Designing a minibinder against a DUF1801 domain-containing protein

The target is a DUF1801 domain-containing protein from an Acidimicrobiia bacterium.

Target sequence: MTNNELIAELFDEHDPHVAGLARQVRNLMRDILPGCEERVYRGWHGIGYVHPDLGYLGGIFPRSDVVKLGFEHGEKLHDLHGRLERPGTRVAYMNFYSASDIDQDLIESFLAQLGAI

Starting binder: MKTPLQRMAKLQDRFADFMQDVMLDLKDVIEELKASGDPLQAEATELYAEAEKRFQRVYKAMEKIVKELKKQ

The predicted pose of the binder on its target:
Amino acid sequence: MTNNELIAELFDEHDPHVAGLARQVRNLMRDILPGCEERVYRGWHGIGYVHPDLGYLGGIFPRSDVVKLGFEHGEKLHDLHGRLERPGTRVAYMNFYSASDIDQDLIESFLAQLGAI
Amino acid sequence: MKTPLQRMAKLQDRFADFMQDVMLDLKDVIEELKASGDPLQAEATELYAEAEKRFQRVYKAMEKIVKELKKQ
């Protein structure tokens, strides 16, 4: 089974709205991070992005009614707009409930702060 | 007022978020033990594998309950 087939299977385990939203975020991440490896993390029910120099940056984690974009070193991020949820000490999440929540400029700002772009 | 379905779906989401955070921190500990040559890295690696396996079982059990509630 190809990586694309595994990702499609993972996303399609979720509500159709969430699956569609996850695909939109995935398309965006692939455009922003063309040099990164995209990996399926079955145990974490998501996909991740591995930078060739920085390692694991974070990933896309569809949930019951939201798509979460996690940033591995979220503790380092300046969040002027209050878009990051911090359930623990490391990973910070942007939450997308609809397409209008997908703020490309803000995603790029966080990735730039991490040195990935 | 949230229904049992809504509450269980959110518990499943919270469980996944919590476990991801914990597992990433455990991975960091394992890497630190490896770097210092500490023999406990082997036990910590086994803990990681067992924790991941148990996470999958619990997550799937929650998923089953959510699916059954949707049928009601």
């Amino acid at each position: 089974m190809t990586n694309n087939e595994l990702i499609a299977e993972l996303f399609d385990e979720h509500d159709p709205h969430v699956a569609g939203l996850a695909r939109q975020v995935r398309n965006l991440m692939r455009d922003i991070l063309p040099g990164c490896e995209e990996r399926v993390y079955r145990g974490w029910h998501g996909i991740g992005y591995v930078h060739p120099d920085l390692g694991y940056l974070g990933g896309i984690f569809p949930r019951s009614d939201v798509v979460k974009l996690g940033f591995e070193h979220g503790e380092k991020l300046h969040d002027l707009h209050g878009r990051l949820e911090r359930p623990g000490t490391r990973v910070a999440y942007m939450n997308f409930y609809s397409a209008s929540d997908i703020d490309q400029d803000l995603i790029e700002s966080f990735l730039a702060q991490l040195g990935a772009i | 007022m949230k229904t049992p379905l809504q509450r269980m779906a959110k518990l499943q989401d919270r469980f996944a978020d919590f476990m991801q955070d914990v597992m990433l921190d455990l991975k960091d500990v394992i890497e630190e033990l490896k770097a210092s040559g500490d023999p406990l890295q082997a036990e910590a690696t086994e803990l990681y594998a067992e924790a991941e396996k148990r996470f999958q079982r619990v997550y799937k059990a929650m998923e089953k309950i959510v699916k059954e509630l949707k049928k009601q």

All structures and binding outcomes here are computed, not measured.

The first design, p.Asp21Leu, replaces an aspartate on the binder's first helix that rests against the target's Gly88. Set against the starting binder, its predicted binding is about the same. Leucine touches the target's Pro87 instead, perhaps trading one modest loop contact for another. The starting binder remains the current lead.

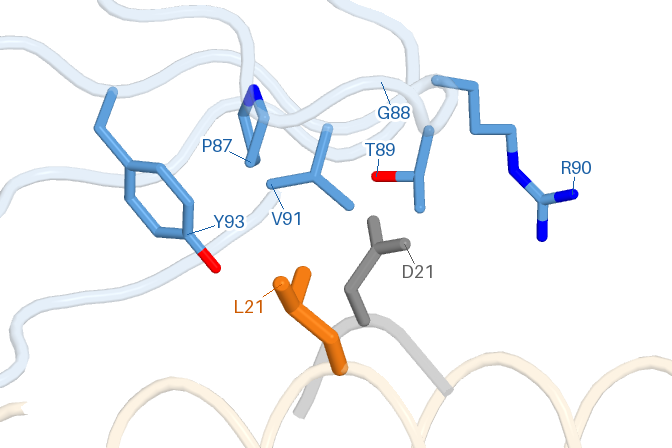
The p.Asp21Leu site, with the old side chain gray, the new one orange and target residues, including Pro87 and Gly88, blue. Only one of the repeated predictions is pictured each time, with dashes for its possible hydrogen bonds; some don't hold up in repeat predictions, and the text doesn't count them.

Next, p.Asp25Ala/p.Glu52Leu changes an aspartate lying against the target's Arg90 and a second-helix glutamate grazing its Gly43. The predicted grip is looser than before. No reliable pose emerges, though losing an acid beside the positive arginine may contribute.

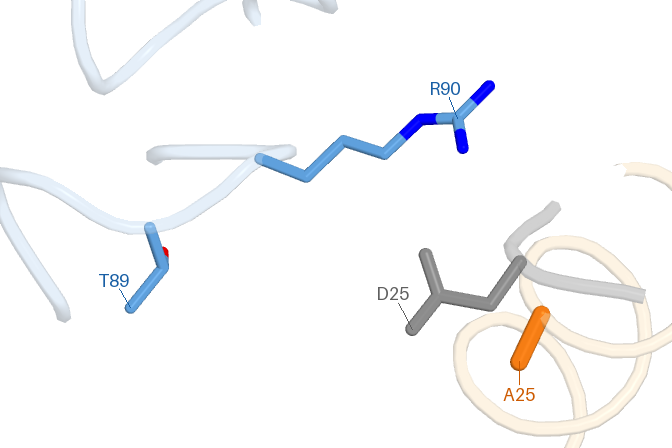
The p.Asp25Ala site beside the target's Thr89 and Arg90.

In p.Asp13Phe/p.Asp17Phe/p.Leu24Val/p.Tyr59Arg, four contacting residues change. Binder Asp13 hydrogen-bonds to the target's Ser64, and Asp17 forms salt bridges with its Arg63 and Lys68. Binder Leu24 and Tyr59 touch the target's Glu72 and His45, respectively. This design is predicted to underperform the current lead badly. It cannot be placed reliably, plausibly because phenylalanines cannot replace the aspartates' polar bonds.

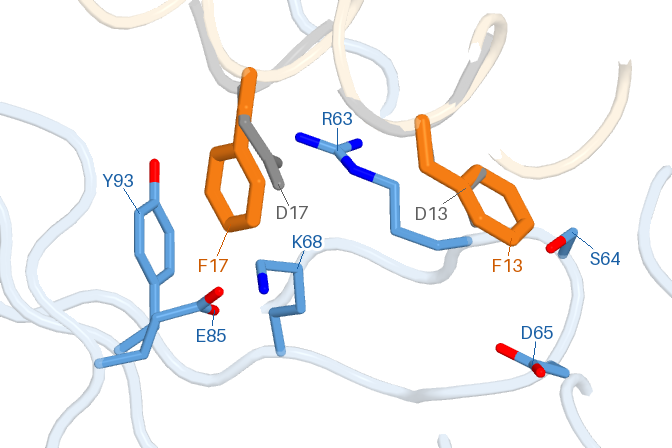
The p.Asp13Phe/p.Asp17Phe pair, overlaid on the earlier pose, near the target's Arg63, Ser64 and Lys68.

The mutation p.Gln20Tyr replaces a first-helix glutamine that touches the target's Trp44 and Phe61 and hydrogen-bonds to its Tyr93. Against the current lead, computed binding is far superior. Tyrosine keeps the Trp44 and Phe61 contacts, reaches the target's Val91 and hydrogen-bonds to its Tyr56. A broad ring probably fills this aromatic patch better than a flexible amide. This becomes the current lead.

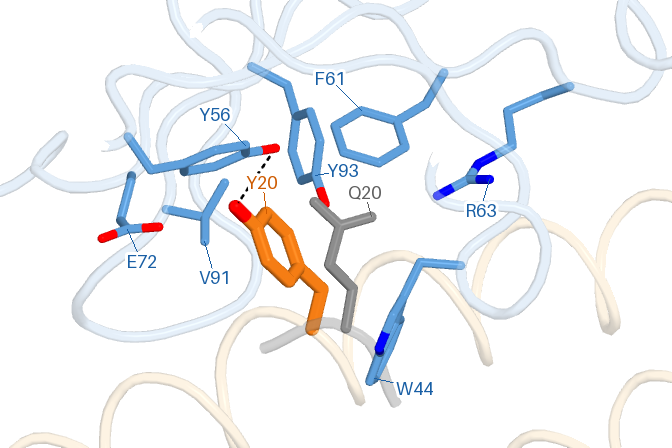
The p.Gln20Tyr site among the target's Trp44, Tyr56, Phe61 and Val91.

On the second helix, p.Glu63Phe/p.Glu68Lys replaces one glutamate near the target's like-charged Glu13 and another with no lasting contact. The modelled grip is tighter, and both mutations carry forward. Phe63 lies against the target's Glu13, His14 and His45, while Lys68 finds no steady partner. Exchanging repulsion for packing could explain the gain, but neither mutation is tested alone.

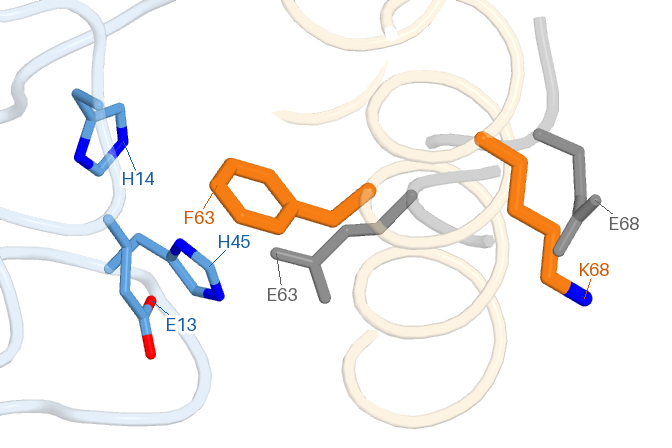
The p.Glu63Phe/p.Glu68Lys mutations, with the target's Glu13, His14 and His45.

In the current lead, Gln12 hydrogen-bonds to the target's Ser64. With p.Gln12Ala in place, the binder is predicted to outperform that lead, and it takes over. Alanine makes no lasting contact, although binder Lys10 regains a salt bridge to the target's Asp65. The contacts offer little explanation; alanine's preference for helices may help.

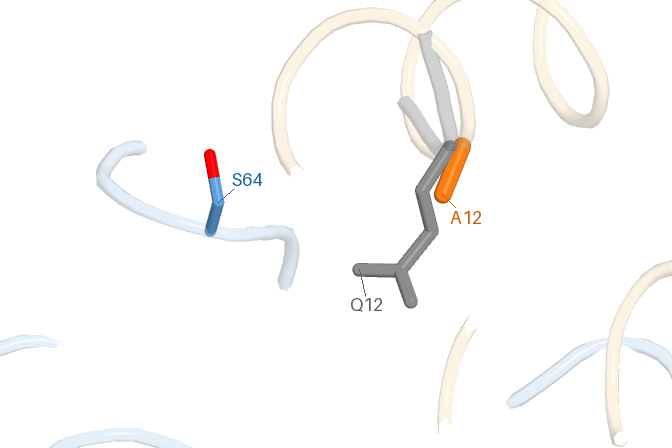
The p.Gln12Ala site beside the target's Ser64.

Now p.Asp21Leu returns in a changed setting, where Asp21 touches the target's Gly88, Arg90 and Val91 and hydrogen-bonds to its backbone from Thr89 to Val91. Predicted binding is far inferior to the current lead's. Leucine retains only the Val91 contact. Its side chain cannot hydrogen-bond, so the same mutation probably has more to lose here than it did at the start.

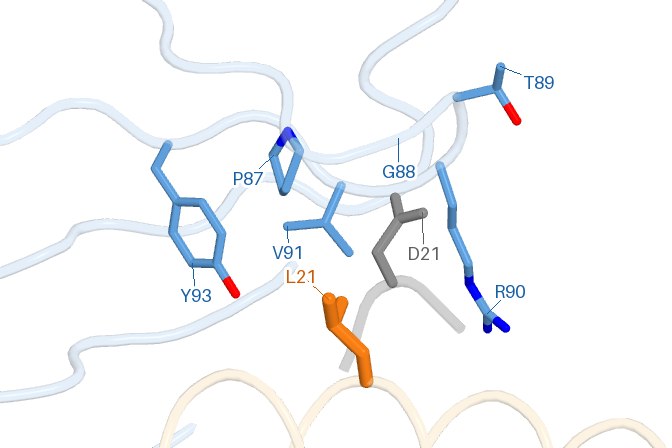
The p.Asp21Leu site along the target's Thr89, Arg90 and Val91.

With p.Phe63Met, the binder swaps the ring resting on the target's Glu13, His14 and His45 for a flexible chain. The expected grip is looser. Methionine makes no steady contact here, suggesting it settles on this surface less readily.

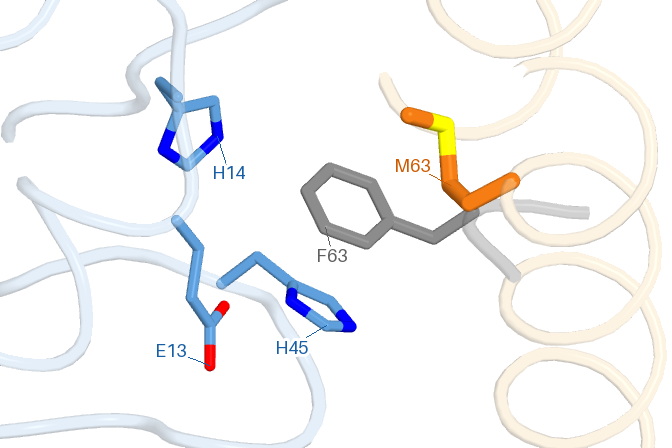
The p.Phe63Met site near the target's Glu13, His14 and His45.

The design p.Ala9Phe/p.Asp13Arg/p.Tyr20Leu/p.Gln56Leu alters an alanine grazing the target's Ser64, the aspartate bonded to that serine, the tyrosine in the aromatic patch and a glutamine against the target's Gly43. It is predicted to fall far short of the current lead. No trustworthy pose results. Positive charge beside the target's Arg63 and loss of the ring are both plausible causes.

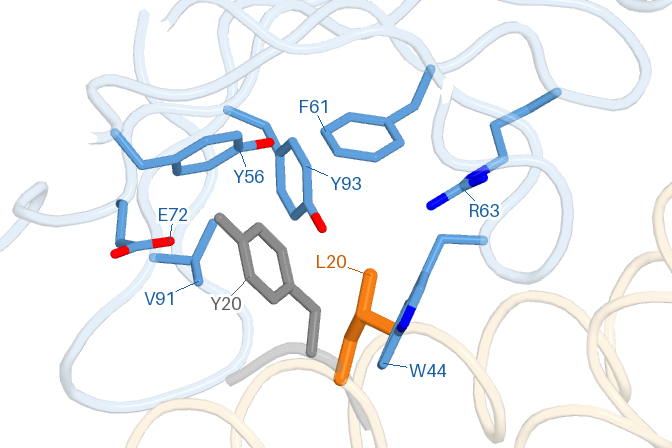
The p.Tyr20Leu mutation, overlaid on the earlier pose, among the target's Trp44, Phe61 and Val91.

The reversal p.Tyr20Gln removes a ring that touches the target's Trp44, Phe61 and Val91 and now hydrogen-bonds to its Glu72. Computed binding is far inferior to the current lead's. Glutamine still reaches Trp44 and Phe61 and bonds to the target's Arg63, but loses Val91, and binder Asp17 and Asp21 lose contacts too. Tyrosine seems to help seat its neighbours.

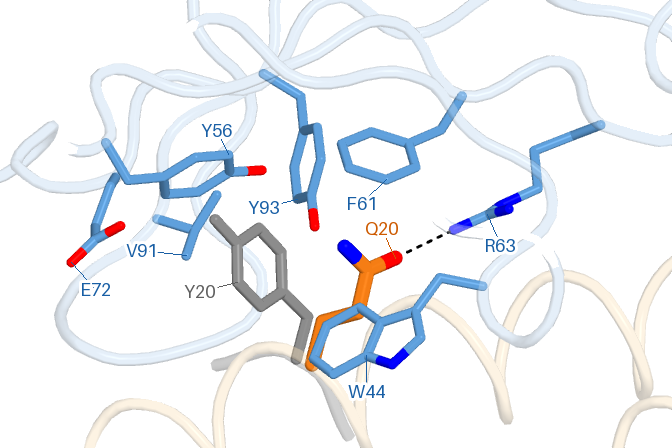
The p.Tyr20Gln site with the target's Trp44, Phe61, Arg63 and Val91.

Next comes p.Tyr20Phe/p.Asp21Glu/p.Gln56Gly/p.Phe63Arg, at positions that meet the target's aromatic patch, Arg90 loop, Gly43 and Glu13 region, respectively. The predicted grip is much looser. Phe20 keeps aromatic contacts without a hydrogen bond, Glu21 bonds to the target's Arg90 backbone, and Gly56 loses touch. The binder's new Arg63 bonds to the target's Glu13 backbone. Poorer loop bonding and glycine's tendency to loosen helices may both matter.

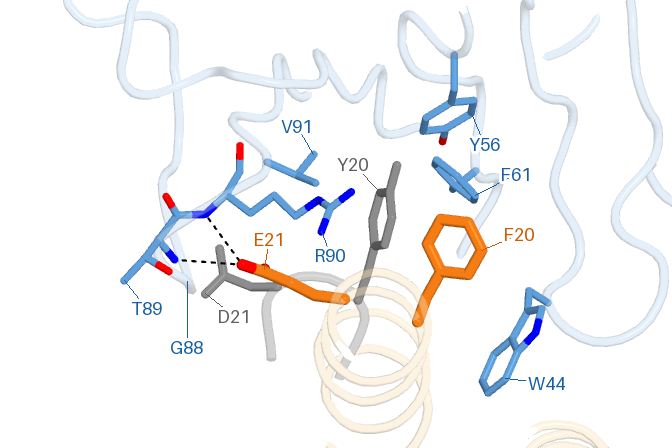
The p.Tyr20Phe/p.Asp21Glu pair near the target's Trp44, Phe61 and Arg90.

In p.Lys10Glu/p.Met19His/p.Asp21Leu/p.Phe63Met, the outgoing lysine pairs with the target's Asp65 and the outgoing methionine touches its Trp44. The aspartate holds the target's Arg90 loop, and the phenylalanine rests on its Glu13, His14 and His45. This binder is predicted to outperform the current lead, and all four mutations carry forward.

Glu10 has no steady partner, but His19 hydrogen-bonds to the target's Gly43 backbone. Leu21 touches the target's Pro87 and Val91, Met63 meets its Glu13 and His14, and Tyr20 switches its hydrogen bond to the target's Tyr56. Since p.Asp21Leu and p.Phe63Met each hurt alone, context evidently matters. The new backbone bond may seat the binder in a way that suits them, but no design isolates it.

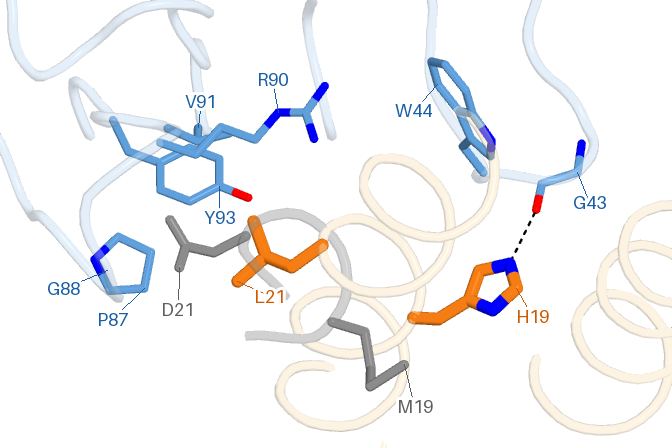
The p.Met19His/p.Asp21Leu pair with the target's Gly43, Trp44, Pro87 and Val91.

The mutation p.Asp13Tyr replaces the aspartate that touches the target's Arg63 and bonds to both the side chain and backbone of its Ser64. Against the current lead, modelled binding is far inferior, with no dependable pose. This loop probably needs a small hydrogen-bond acceptor, even with the target's acidic Asp65 nearby.

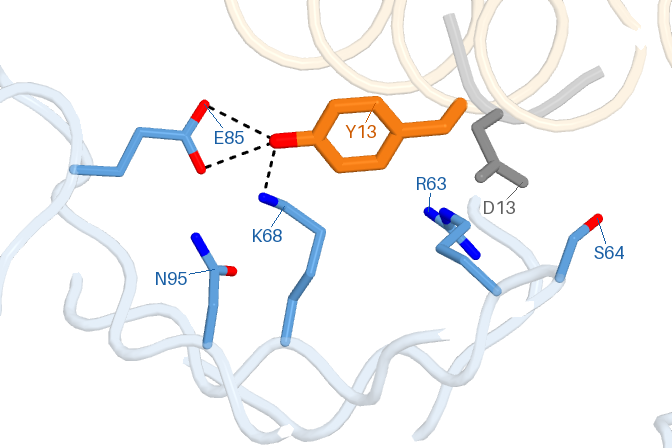
The p.Asp13Tyr site beside the target's Arg63 and Ser64.

The design p.Asp17Glu/p.Tyr20Met/p.Glu52Tyr/p.Tyr59Leu changes the salt-bridge partner of the target's Arg63, the ring in the aromatic patch, and residues touching the target's Gly43 and His45. The computed grip is far looser. Glu17 touches the target's Tyr93 but makes no salt bridge, and Met20 misses the target's Tyr56 and Val91. Tyr52 gains a bond to the Gly43 backbone and Leu59 still reaches His45, apparently too little to compensate.

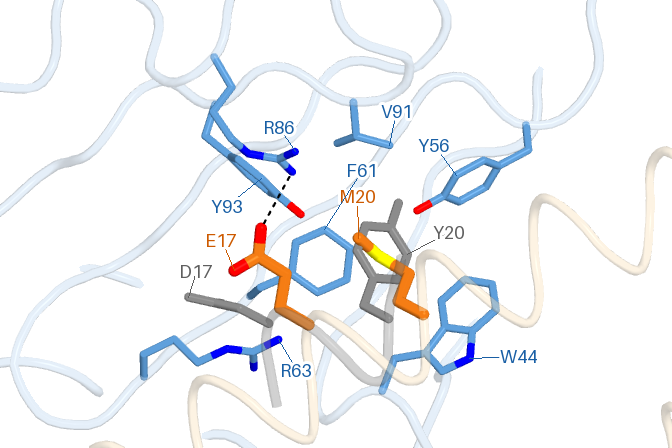
The p.Asp17Glu/p.Tyr20Met pair near the target's Trp44, Tyr56, Arg63 and Tyr93.

In p.Asp17Met/p.Leu24Val/p.Glu52Ile/p.Phe55Ala, Asp17 and Glu52 change again. They are joined by Leu24, now against the target's Trp44, Tyr56 and Arg90, and Phe55, which covers its Gly43, Trp44 and His45. This binder is expected to trail the current lead by a wide margin. Its pose is uncertain, but removing a salt bridge while shrinking two hydrophobic side chains could be responsible.

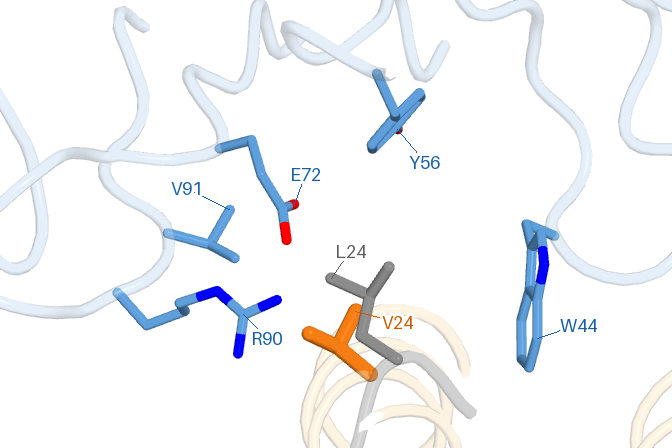
The p.Leu24Val site among the target's Trp44, Tyr56 and Arg90.

The mutation p.Met23Pro replaces a first-helix methionine resting on the target's Trp44. Predicted binding is far inferior to the current lead's. Proline only brushes the tryptophan, and neighbouring Leu24 loses its contact with the target's Tyr56 and its backbone bond to the target's Arg90. Lacking a backbone amide hydrogen, proline probably distorts the helix as well.

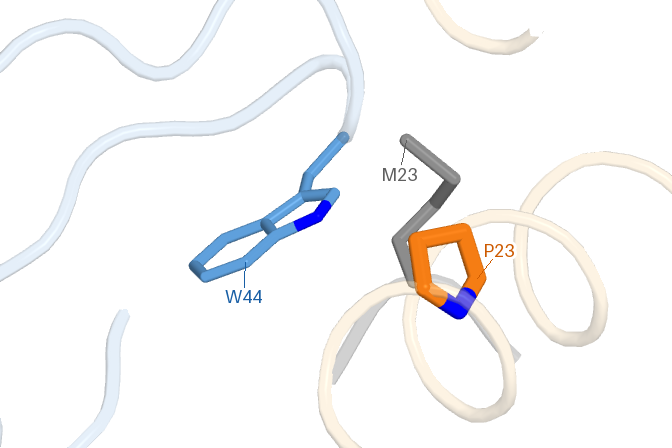
The p.Met23Pro site beside the target's Trp44.

The best design overall carries p.Lys10Glu/p.Gln12Ala/p.Met19His/p.Gln20Tyr/p.Asp21Leu/p.Glu63Met/p.Glu68Lys. Its interface is modelled with confidence, and it is predicted to bind far better than the start.

Final binder: MKTPLQRMAELADRFADFHYLVMLDLKDVIEELKASGDPLQAEATELYAEAEKRFQRVYKAMMKIVKKLKKQ

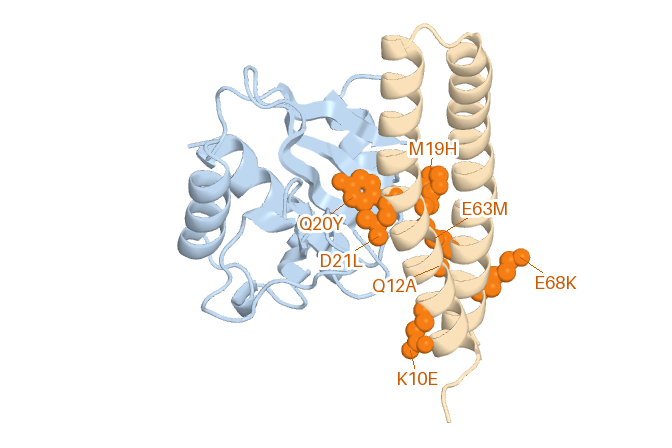
The final complex, with the target pale blue, the binder pale orange and side chains that differ from the start as orange spheres.

The predictions favor a binder built around tyrosine at position 20, its ring against the target's Trp44, Tyr56, Phe61, Val91 and Tyr93. Sizeable hydrophobic side chains at binder positions 23, 24 and 55 add cover for that tryptophan, while His19 bonds to the target's adjacent Gly43 backbone. Short acids suit the edges: Asp13 for the target's Ser64, Asp17 for its Arg63, and Asp25 and Asp28 for its Arg90. Alanine is preferred to glutamine at binder position 12.

Binder positions 21 and 63 depend on their surroundings. Aspartate and phenylalanine fare better in single swaps once Tyr20 is present, yet leucine and methionine belong to the best combination. The predictions argue against bulky residues at 13, giving up the tyrosine at 20, proline within the first helix, and stripping several polar or hydrophobic contacts at once.